Researcher: The target is a SnoaL-like domain-containing protein from Burkholderia.

Target sequence: MTPQETIDRMEIQDLLTRYCHAVDRHDWHEFERLFAANATLDYTAFGGPAGSRAEIAAYLEHVTSAMRGTQHTISTSLLIVDGDAATARTAGQAMMISAGEAGDDRVCFVGLWYRDLLVRTECGWRIQRRTQERSWMHNAPPVTAS

Starting minibinder: MKEALKEIKKVIKGYEGDPAVGPIFKRVFENLERLLKSGDFEGAAAAIYFFRAHPEIYKPMKKAYKEALKEFEKKKKKKKKKKKKK

This is the structural model for those sequences.
């Protein structure tokens, strides 16, 4: 592994980590430092939209603004760096926290994979294409009440 | 289900002038229609949950989901019991 590849891998891991913090803090301006300007994001696996970084940020703000909080975590990222391009397959988990009927926390757990195509730009690495893959969900509110 | 979704689409169109939510409401609803049509009820449930802060959309959407599920189960029964030929 070359010194440049080592730096690239560290920068990409940091970028993937910063995404989780950006969502949990509602720091949507940070998406400009995470995604390329012309990036495409496909969040349809969990019922969201496909769209631009701005459209996905607006979607995530709308989803999370009605919650008590969220906590996104990632691990086990398979990263392949090839010059000025890279691919990543990253396991993710998110806790989506809402108010329960008694005023307690109701936690919905989401398990997913992010499949990312990344490109090196003049300003650093950016995600050019992201696809969200559904793996599992636990404790989602049932669609049983009329 | 088709009738319920048409009514919900009208409500969602009422938001199209809102730059914060108009475009994303439309896109999420389009995906929900696709998910229901394809029988992906786990994905559809997730899409419905997106609208939970909007009872005017969320409540009738849950009703439409139940109707779609009933239609899906009917198709499964017909598929298993290959109907008579004429």
């Amino acid at each position: 592994m070359t010194p440049q590849e080592t730096i690239d891998r560290m920068e990409i891991q940091d970028l993937l980590t910063r995404y989780c913090h950006a969502v949990d803090r509602h720091d949507w301006h940070e998406f400009e430092r995470l995604f390329a300007a012309n990036a495409t994001l496909d969040y349809t696996a969990f019922g969201g939209p496909a769209g631009s970084r701005a459209e996905i940020a607006a979607y995530l703000e709308h989803v999370t603004s009605a919650m008590r909080g969220t906590q996104h975590t990632i691990s086990t990222s398979l990263l392949i760096v090839d010059g000025d391009a890279a691919t990543a397959r990253t396991a993710g988990q998110a806790m989506m926290i809402s108010a329960g009927e008694a005023g307690d926390d109701r936690v919905c757990f989401v398990g997913l994979w992010y499949r990312d195509l990344l490109v090196r730009t003049e300003c650093g690495w950016r995600i050019q294409r992201r696809t969200q893959e559904r793996s599992w969900m636990h404790n989602a509110p049932p669609v049983t009440a009329s | 289900m088709k009738e319920a979704l048409k009514e919900i689409k009208k409500v969602i169109k009422g938001y199209e002038g809102d730059p914060a939510v108009g475009p994303i409401f439309k896109r999420v609803f389009e995906n929900l229609e696709r998910l229901l049509k394809s029988g992906d009820f786990e994905g559809a449930a997730a899409a419905i949950y997106f609208f939970r802060a909007h009872p005017e959309i969320y409540k009738p959407m849950k009703k439409a989901y139940k109707e779609a599920l009933k239609e899906f189960e009917k198709k499964k029964k017909k598929k298993k019991k290959k109907k008579k030929k004429k």

Modeller: Every structure and outcome here comes from computational prediction, and none from a laboratory measurement.

Researcher: What does Y65→V do in the binder's fourth helix?

Modeller: The mutant is predicted to bind worse. Both tyrosine and valine lie against V143 in the target's C-terminal loop, but valine is much smaller and probably covers it less well. Elsewhere, binder F50 loses touch with target Y59 and H62, while binder I24 and Y49 gain contacts. The starting design remains the parent.

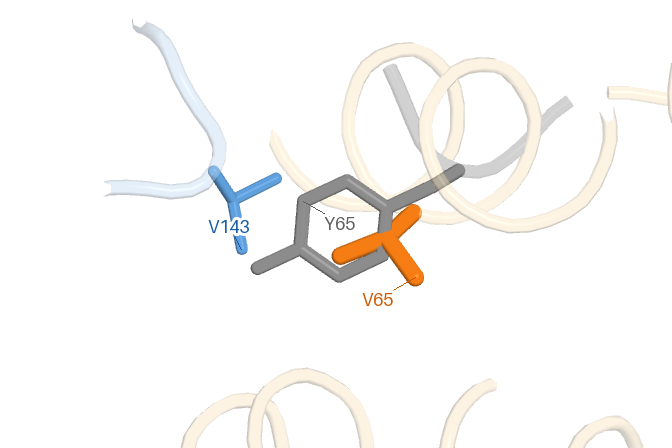
Binder Y65→V beside target V143, with the old side chain in gray, the new one in orange and target residues in blue. These views use one predicted model apiece and draw its polar contacts as dashes; only those that persist from model to model count as bonds in the text.

Researcher: And E42→K, in helix 3?

Modeller: It is predicted to be neutral. The glutamate only grazes target R134, as does the lysine, which may be why reversing the charge matters so little. Binder Y49 picks up target M96, C108 and M137, and F50 again leaves Y59 and H62, to no net effect. The parent keeps E42.

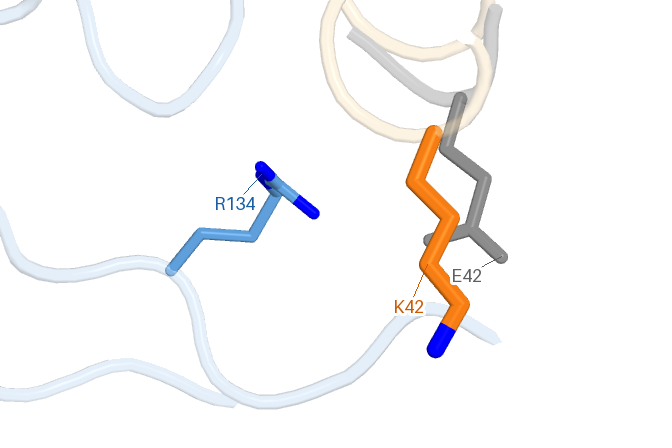
Binder E42→K with target R134.

Researcher: How does Y65→I fare?

Modeller: It is a far poorer predicted binder. The tyrosine's contact with target V143 has no counterpart to inspect, because the mutant cannot be placed reliably on the target. Isoleucine, like valine, is hydrophobic and branched near the backbone, so hydrophobicity alone seems insufficient here. Y65 stays.

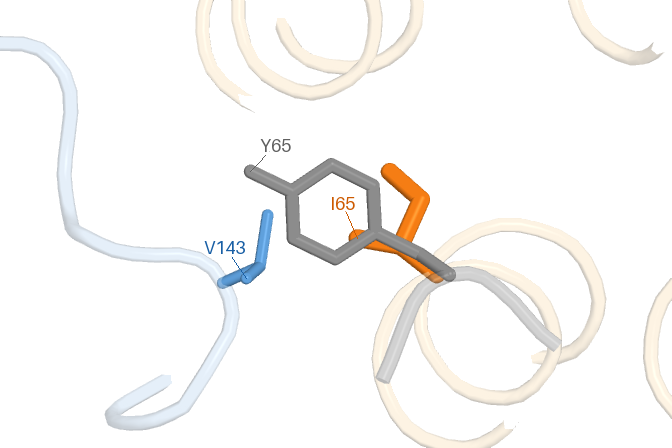
Binder Y65→I with target V143.

Researcher: What about L35→M, in helix 2?

Modeller: This substitution is predicted to strengthen binding. Leucine hardly reaches target G47, whereas methionine settles against it. Glycine leaves the loop's backbone exposed, and a longer, flexible side chain plausibly fits over it more closely. Binder Y49 also gains target C108, M137 and A140, while F50 loses Y59 and H62, though similar shifts accompany the neutral E42→K. This mutant becomes the parent.

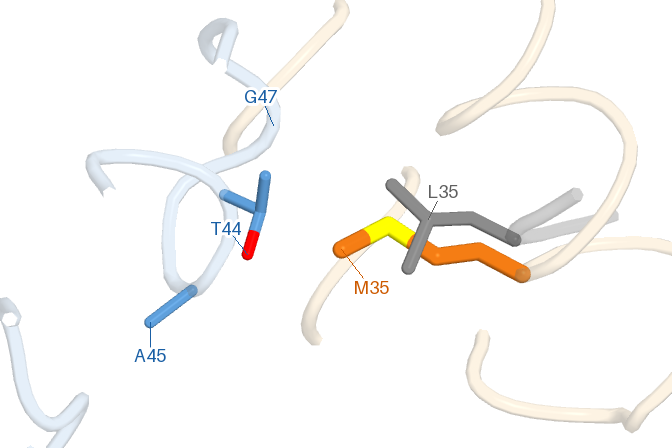
Binder L35→M with target T44, A45 and G47.

Researcher: On that parent, what happens with K62→R in helix 4?

Modeller: Predicted binding is essentially unchanged. Lysine rests against target V143 and hydrogen-bonds to the backbone of A145. Arginine keeps these interactions and adds a hydrogen bond to the backbone of V143. Either long, positively charged side chain seems to suit this stretch, and K62 is retained.

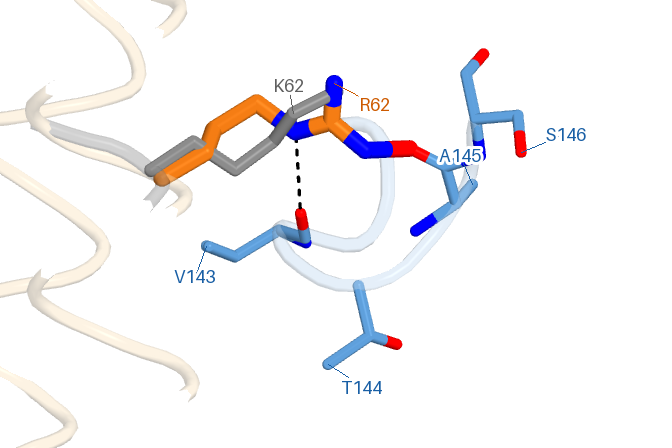
Binder K62→R with target V143, T144, A145 and S146.

Researcher: What is the effect of E42→Q?

Modeller: The prediction is neutral. In the current parent, E42 forms a salt bridge with target R134, and uncharged glutamine merely brushes that arginine. Together with the lysine result, this suggests that the charge at position 42 contributes little, perhaps because water competes for the pairing. The parent is unchanged.

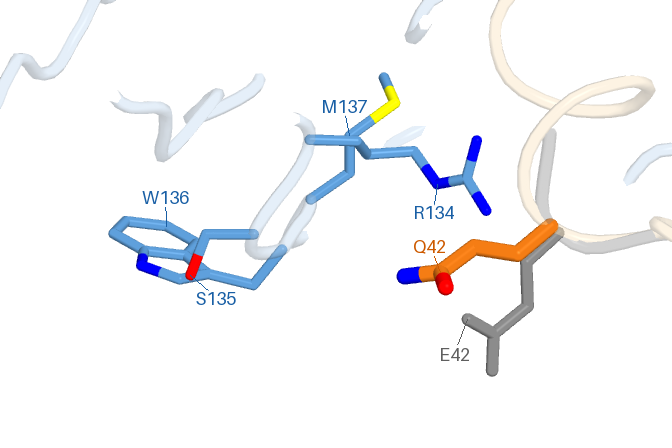
Binder E42→Q with target R134, S135, W136 and M137.

Researcher: And V21→Y, in helix 2?

Modeller: The mutant is a better predicted binder. Valine makes no consistent contact, but tyrosine reaches a target helix, lying against A58 and H62 and hydrogen-bonding to the backbone of A58. A long aromatic side chain with a polar tip appears to bridge a gap that valine leaves open. Binder F51 also gains target V63, while K66 lets go of T144. Y21 joins M35 in the new parent.

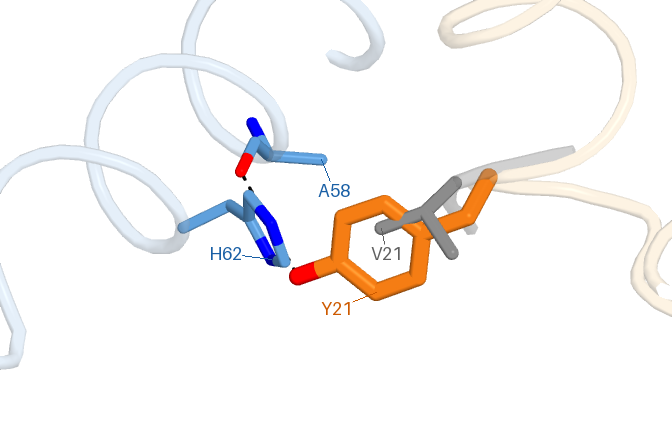
Binder V21→Y with target A58 and H62.

Researcher: What comes of F50→L, in helix 3?

Modeller: It is predicted to destabilize the complex severely. In this parent, the phenylalanine sits among target F46, V63, M67 and M96, a hydrophobic cluster drawn from loops, a helix and a strand. Leucine holds on to V63 and M96 but loses F46 and M67. It is probably too small to span the cluster, and it has no ring to set against F46. F50 stays.

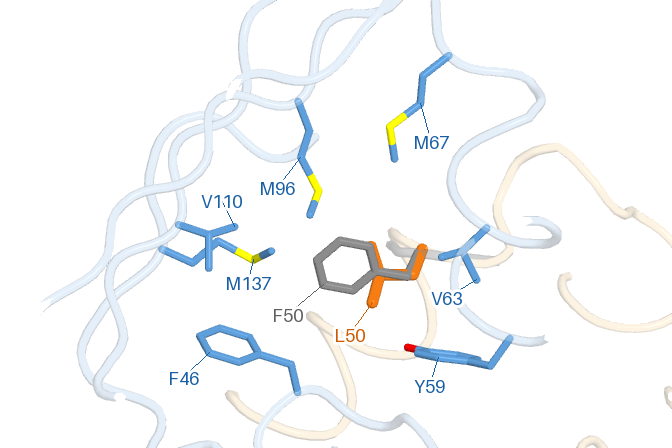
Binder F50→L with target F46, Y59, V63, M67, M96, V110 and M137.

Researcher: How about K66→E, in helix 4?

Modeller: That is predicted to be beneficial, although the contacts don't explain why. Lysine has no persistent partner in this parent, and glutamate only skims target T144. Binder I24 even loses target Y59, and K62 loses its hydrogen bond to A145. One possibility is that a negative charge steadies this lysine-rich helix. E66 is carried forward.

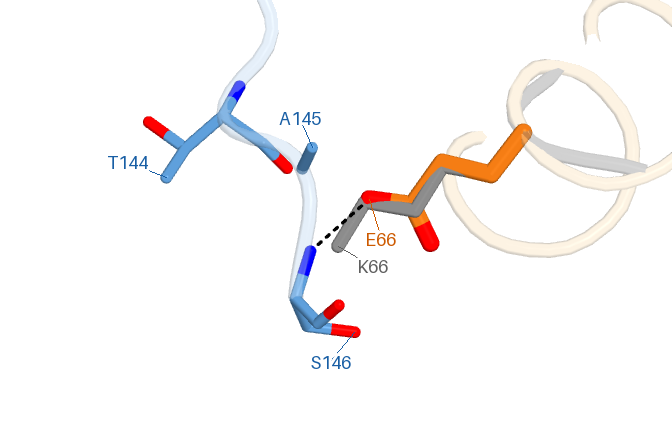
Binder K66→E with target T144, A145 and S146.

Researcher: What does A45→M do in helix 3?

Modeller: The mutant is predicted to bind much worse. Alanine is only just in touch with target V143, and methionine makes fuller contact. However, binder F50 loses target M137 and Y21 loses its hydrogen bond to A58, while I24 gains Y59 and A46 gains M137. The extra bulk may push the binder out of its preferred fit, so an added contact need not help. The parent keeps alanine.

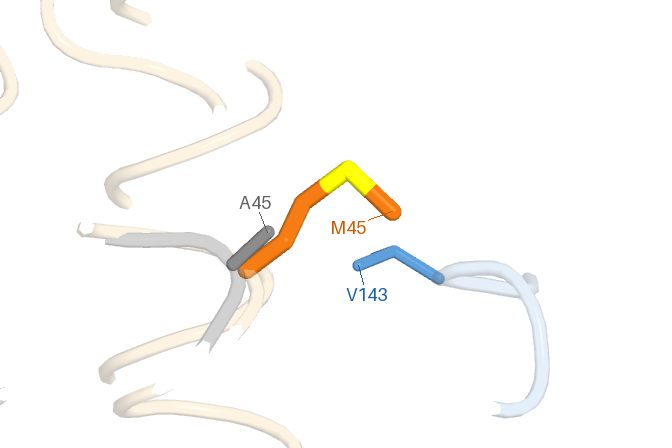
Binder A45→M with target V143.

Researcher: And H54→L, in the loop after helix 3?

Modeller: It is predicted to be strongly deleterious. Histidine both touches target H62 and hydrogen-bonds to its backbone. Leucine preserves the touch, but its side chain cannot form hydrogen bonds. Binder F51 also loses target V63 and Y21 its bond to A58, despite new contacts from I24 and Y49. The histidine's polar ring likely fixes this loop against the target helix, and it is retained.

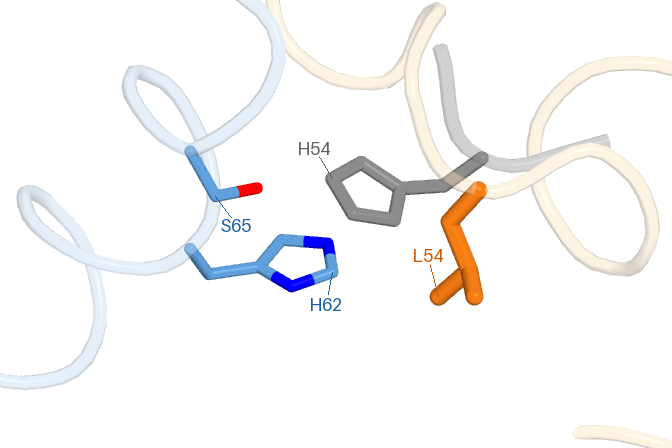
Binder H54→L with target H62 and S65.

Researcher: What does F50→L do now that the parent carries E66?

Modeller: Again it is predicted to weaken binding greatly. Here the phenylalanine contacts target M137 as well as F46, V63, M67 and M96, and leucine is left with only V63. Smaller gains and losses elsewhere do not appear to compensate. The same result on both parents supports the idea that this cluster needs a large ring. F50 remains.

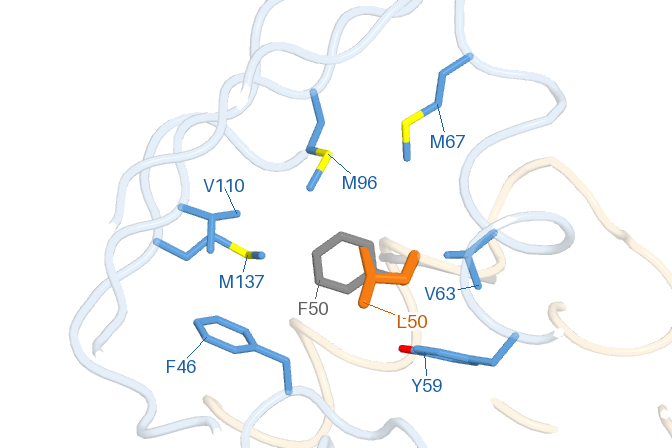
Binder F50→L in the E66 parent, with target F46, Y59, V63, M67, M96, V110 and M137.

Researcher: What about R27→S, in helix 2?

Modeller: The mutant is predicted to bind about as well as the parent. Arginine lies along target P49 and forms a salt bridge with E55. Serine gives up the bridge, but keeps P49 and hydrogen-bonds to the backbone of A50. Binder I24 gains target P49, A58 and Y59, which may offset the loss. Y21's hydrogen bond also disappears here, so losing it probably does not by itself explain the earlier setbacks. R27 stays.

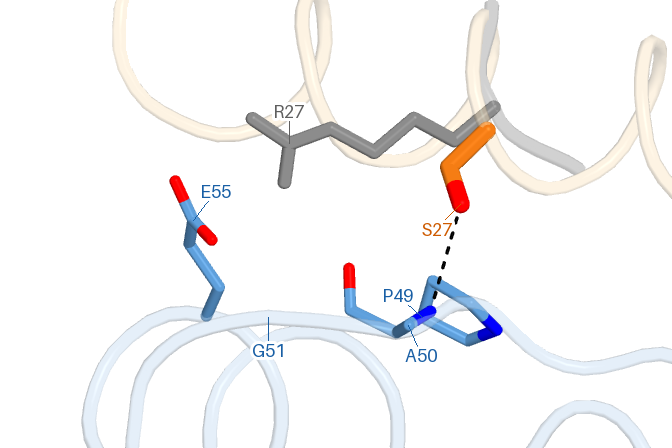
Binder R27→S with target P49, A50, G51 and E55.

Researcher: And F25→Y, in the same helix?

Modeller: This is predicted to make little difference. Both rings rest against target H62, and the tyrosine hydroxyl adds a hydrogen bond to it. Meanwhile, binder Y21 loses its hold on target A58, and I24 shifts from E55 to A58 and Y59. The mutant seems to trade one set of interactions for another, and the parent keeps F25.

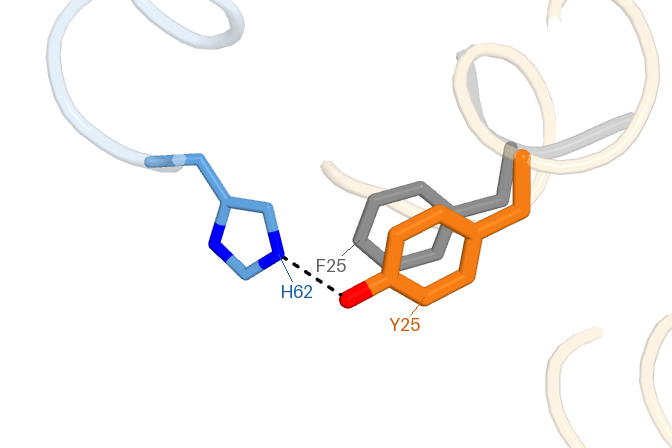
Binder F25→Y with target H62.

Researcher: How does L69→Y turn out, in helix 4?

Modeller: It is predicted to be neutral. Neither side chain engages the target consistently, so the new ring apparently has nothing to bind. Binder F50 loses target M137 without an evident cost. The substitution is not carried forward.

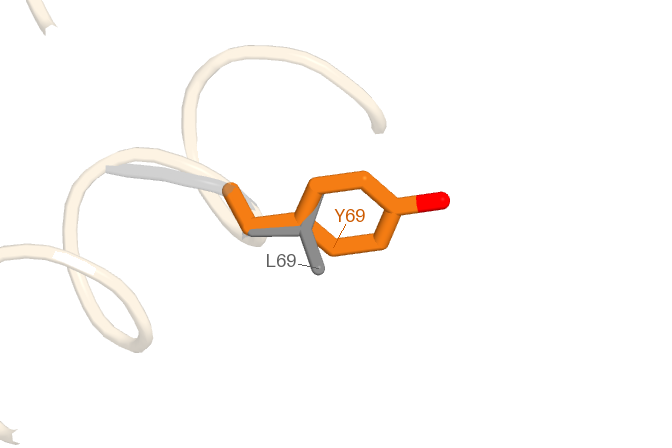
Binder L69→Y, with no target residue close enough to be drawn.

Researcher: What happens with Y65→Q?

Modeller: Predicted binding is far worse. Tyrosine lies against target V143, whereas with glutamine no dependable arrangement of the complex emerges. Since valine and isoleucine also fall short, I infer that the broad aromatic ring matters, either for covering V143 or for supporting the binder's own fold. Y65 stays.

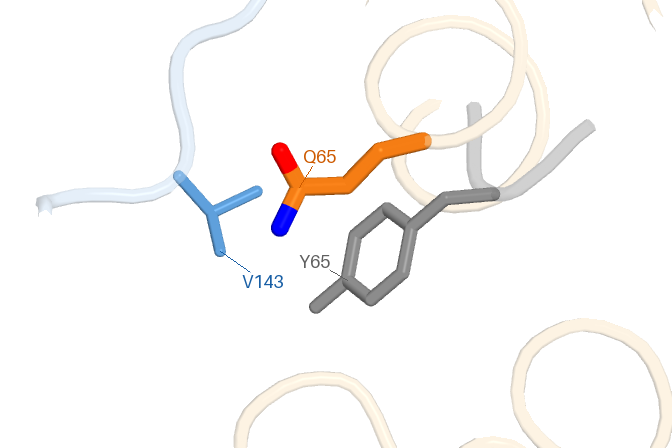
Binder Y65→Q with target V143.

Researcher: Which design is best overall?

Modeller: The one carrying L35→M, V21→Y and K66→E. It is predicted to bind far better than the starting design, and its interface is modelled with confidence.

Final sequence: MKEALKEIKKVIKGYEGDPAYGPIFKRVFENLERMLKSGDFEGAAAAIYFFRAHPEIYKPMKKAYEEALKEFEKKKKKKKKKKKKK

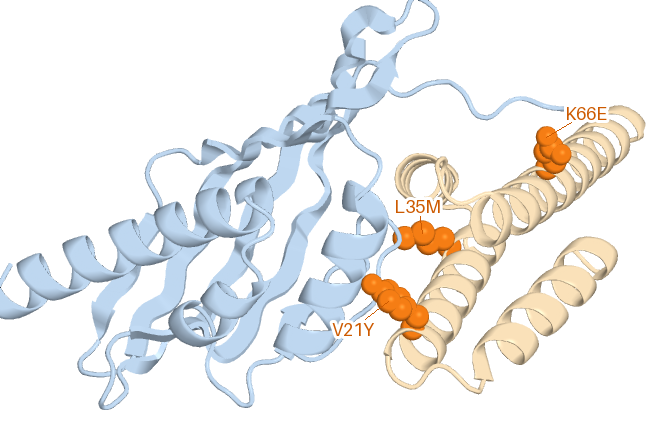
The final complex, with the target in pale blue, the binder in pale orange and the side chains that differ from the start as orange spheres.

Researcher: So what does this target want from a binder?

Modeller: The predictions favor aromatic side chains on its hydrophobic surfaces: binder F50 in the cluster of F46, V63, M67, M96 and M137, Y65 against V143, and Y21 against A58 and H62. They also favor histidine at binder position 54, hydrogen-bonded to the backbone of target H62. Methionine at 35, near target G47, and glutamate at 66 are preferred too, though neither is a firm contact in the final model.

Binder Y49 spreads from target M96 to P141, F51 meets Y59, H62 and V63, and N31 hydrogen-bonds to the backbone of T44 and G48, but none is tested by substitution. Binder positions 25, 27, 42, 62 and 69 tolerate the changes tried, so the salt bridges from R27 and E42 each look dispensable. The predictions argue against giving up the rings at 50 and 65, replacing H54 with a nonpolar side chain, or adding bulk at A45.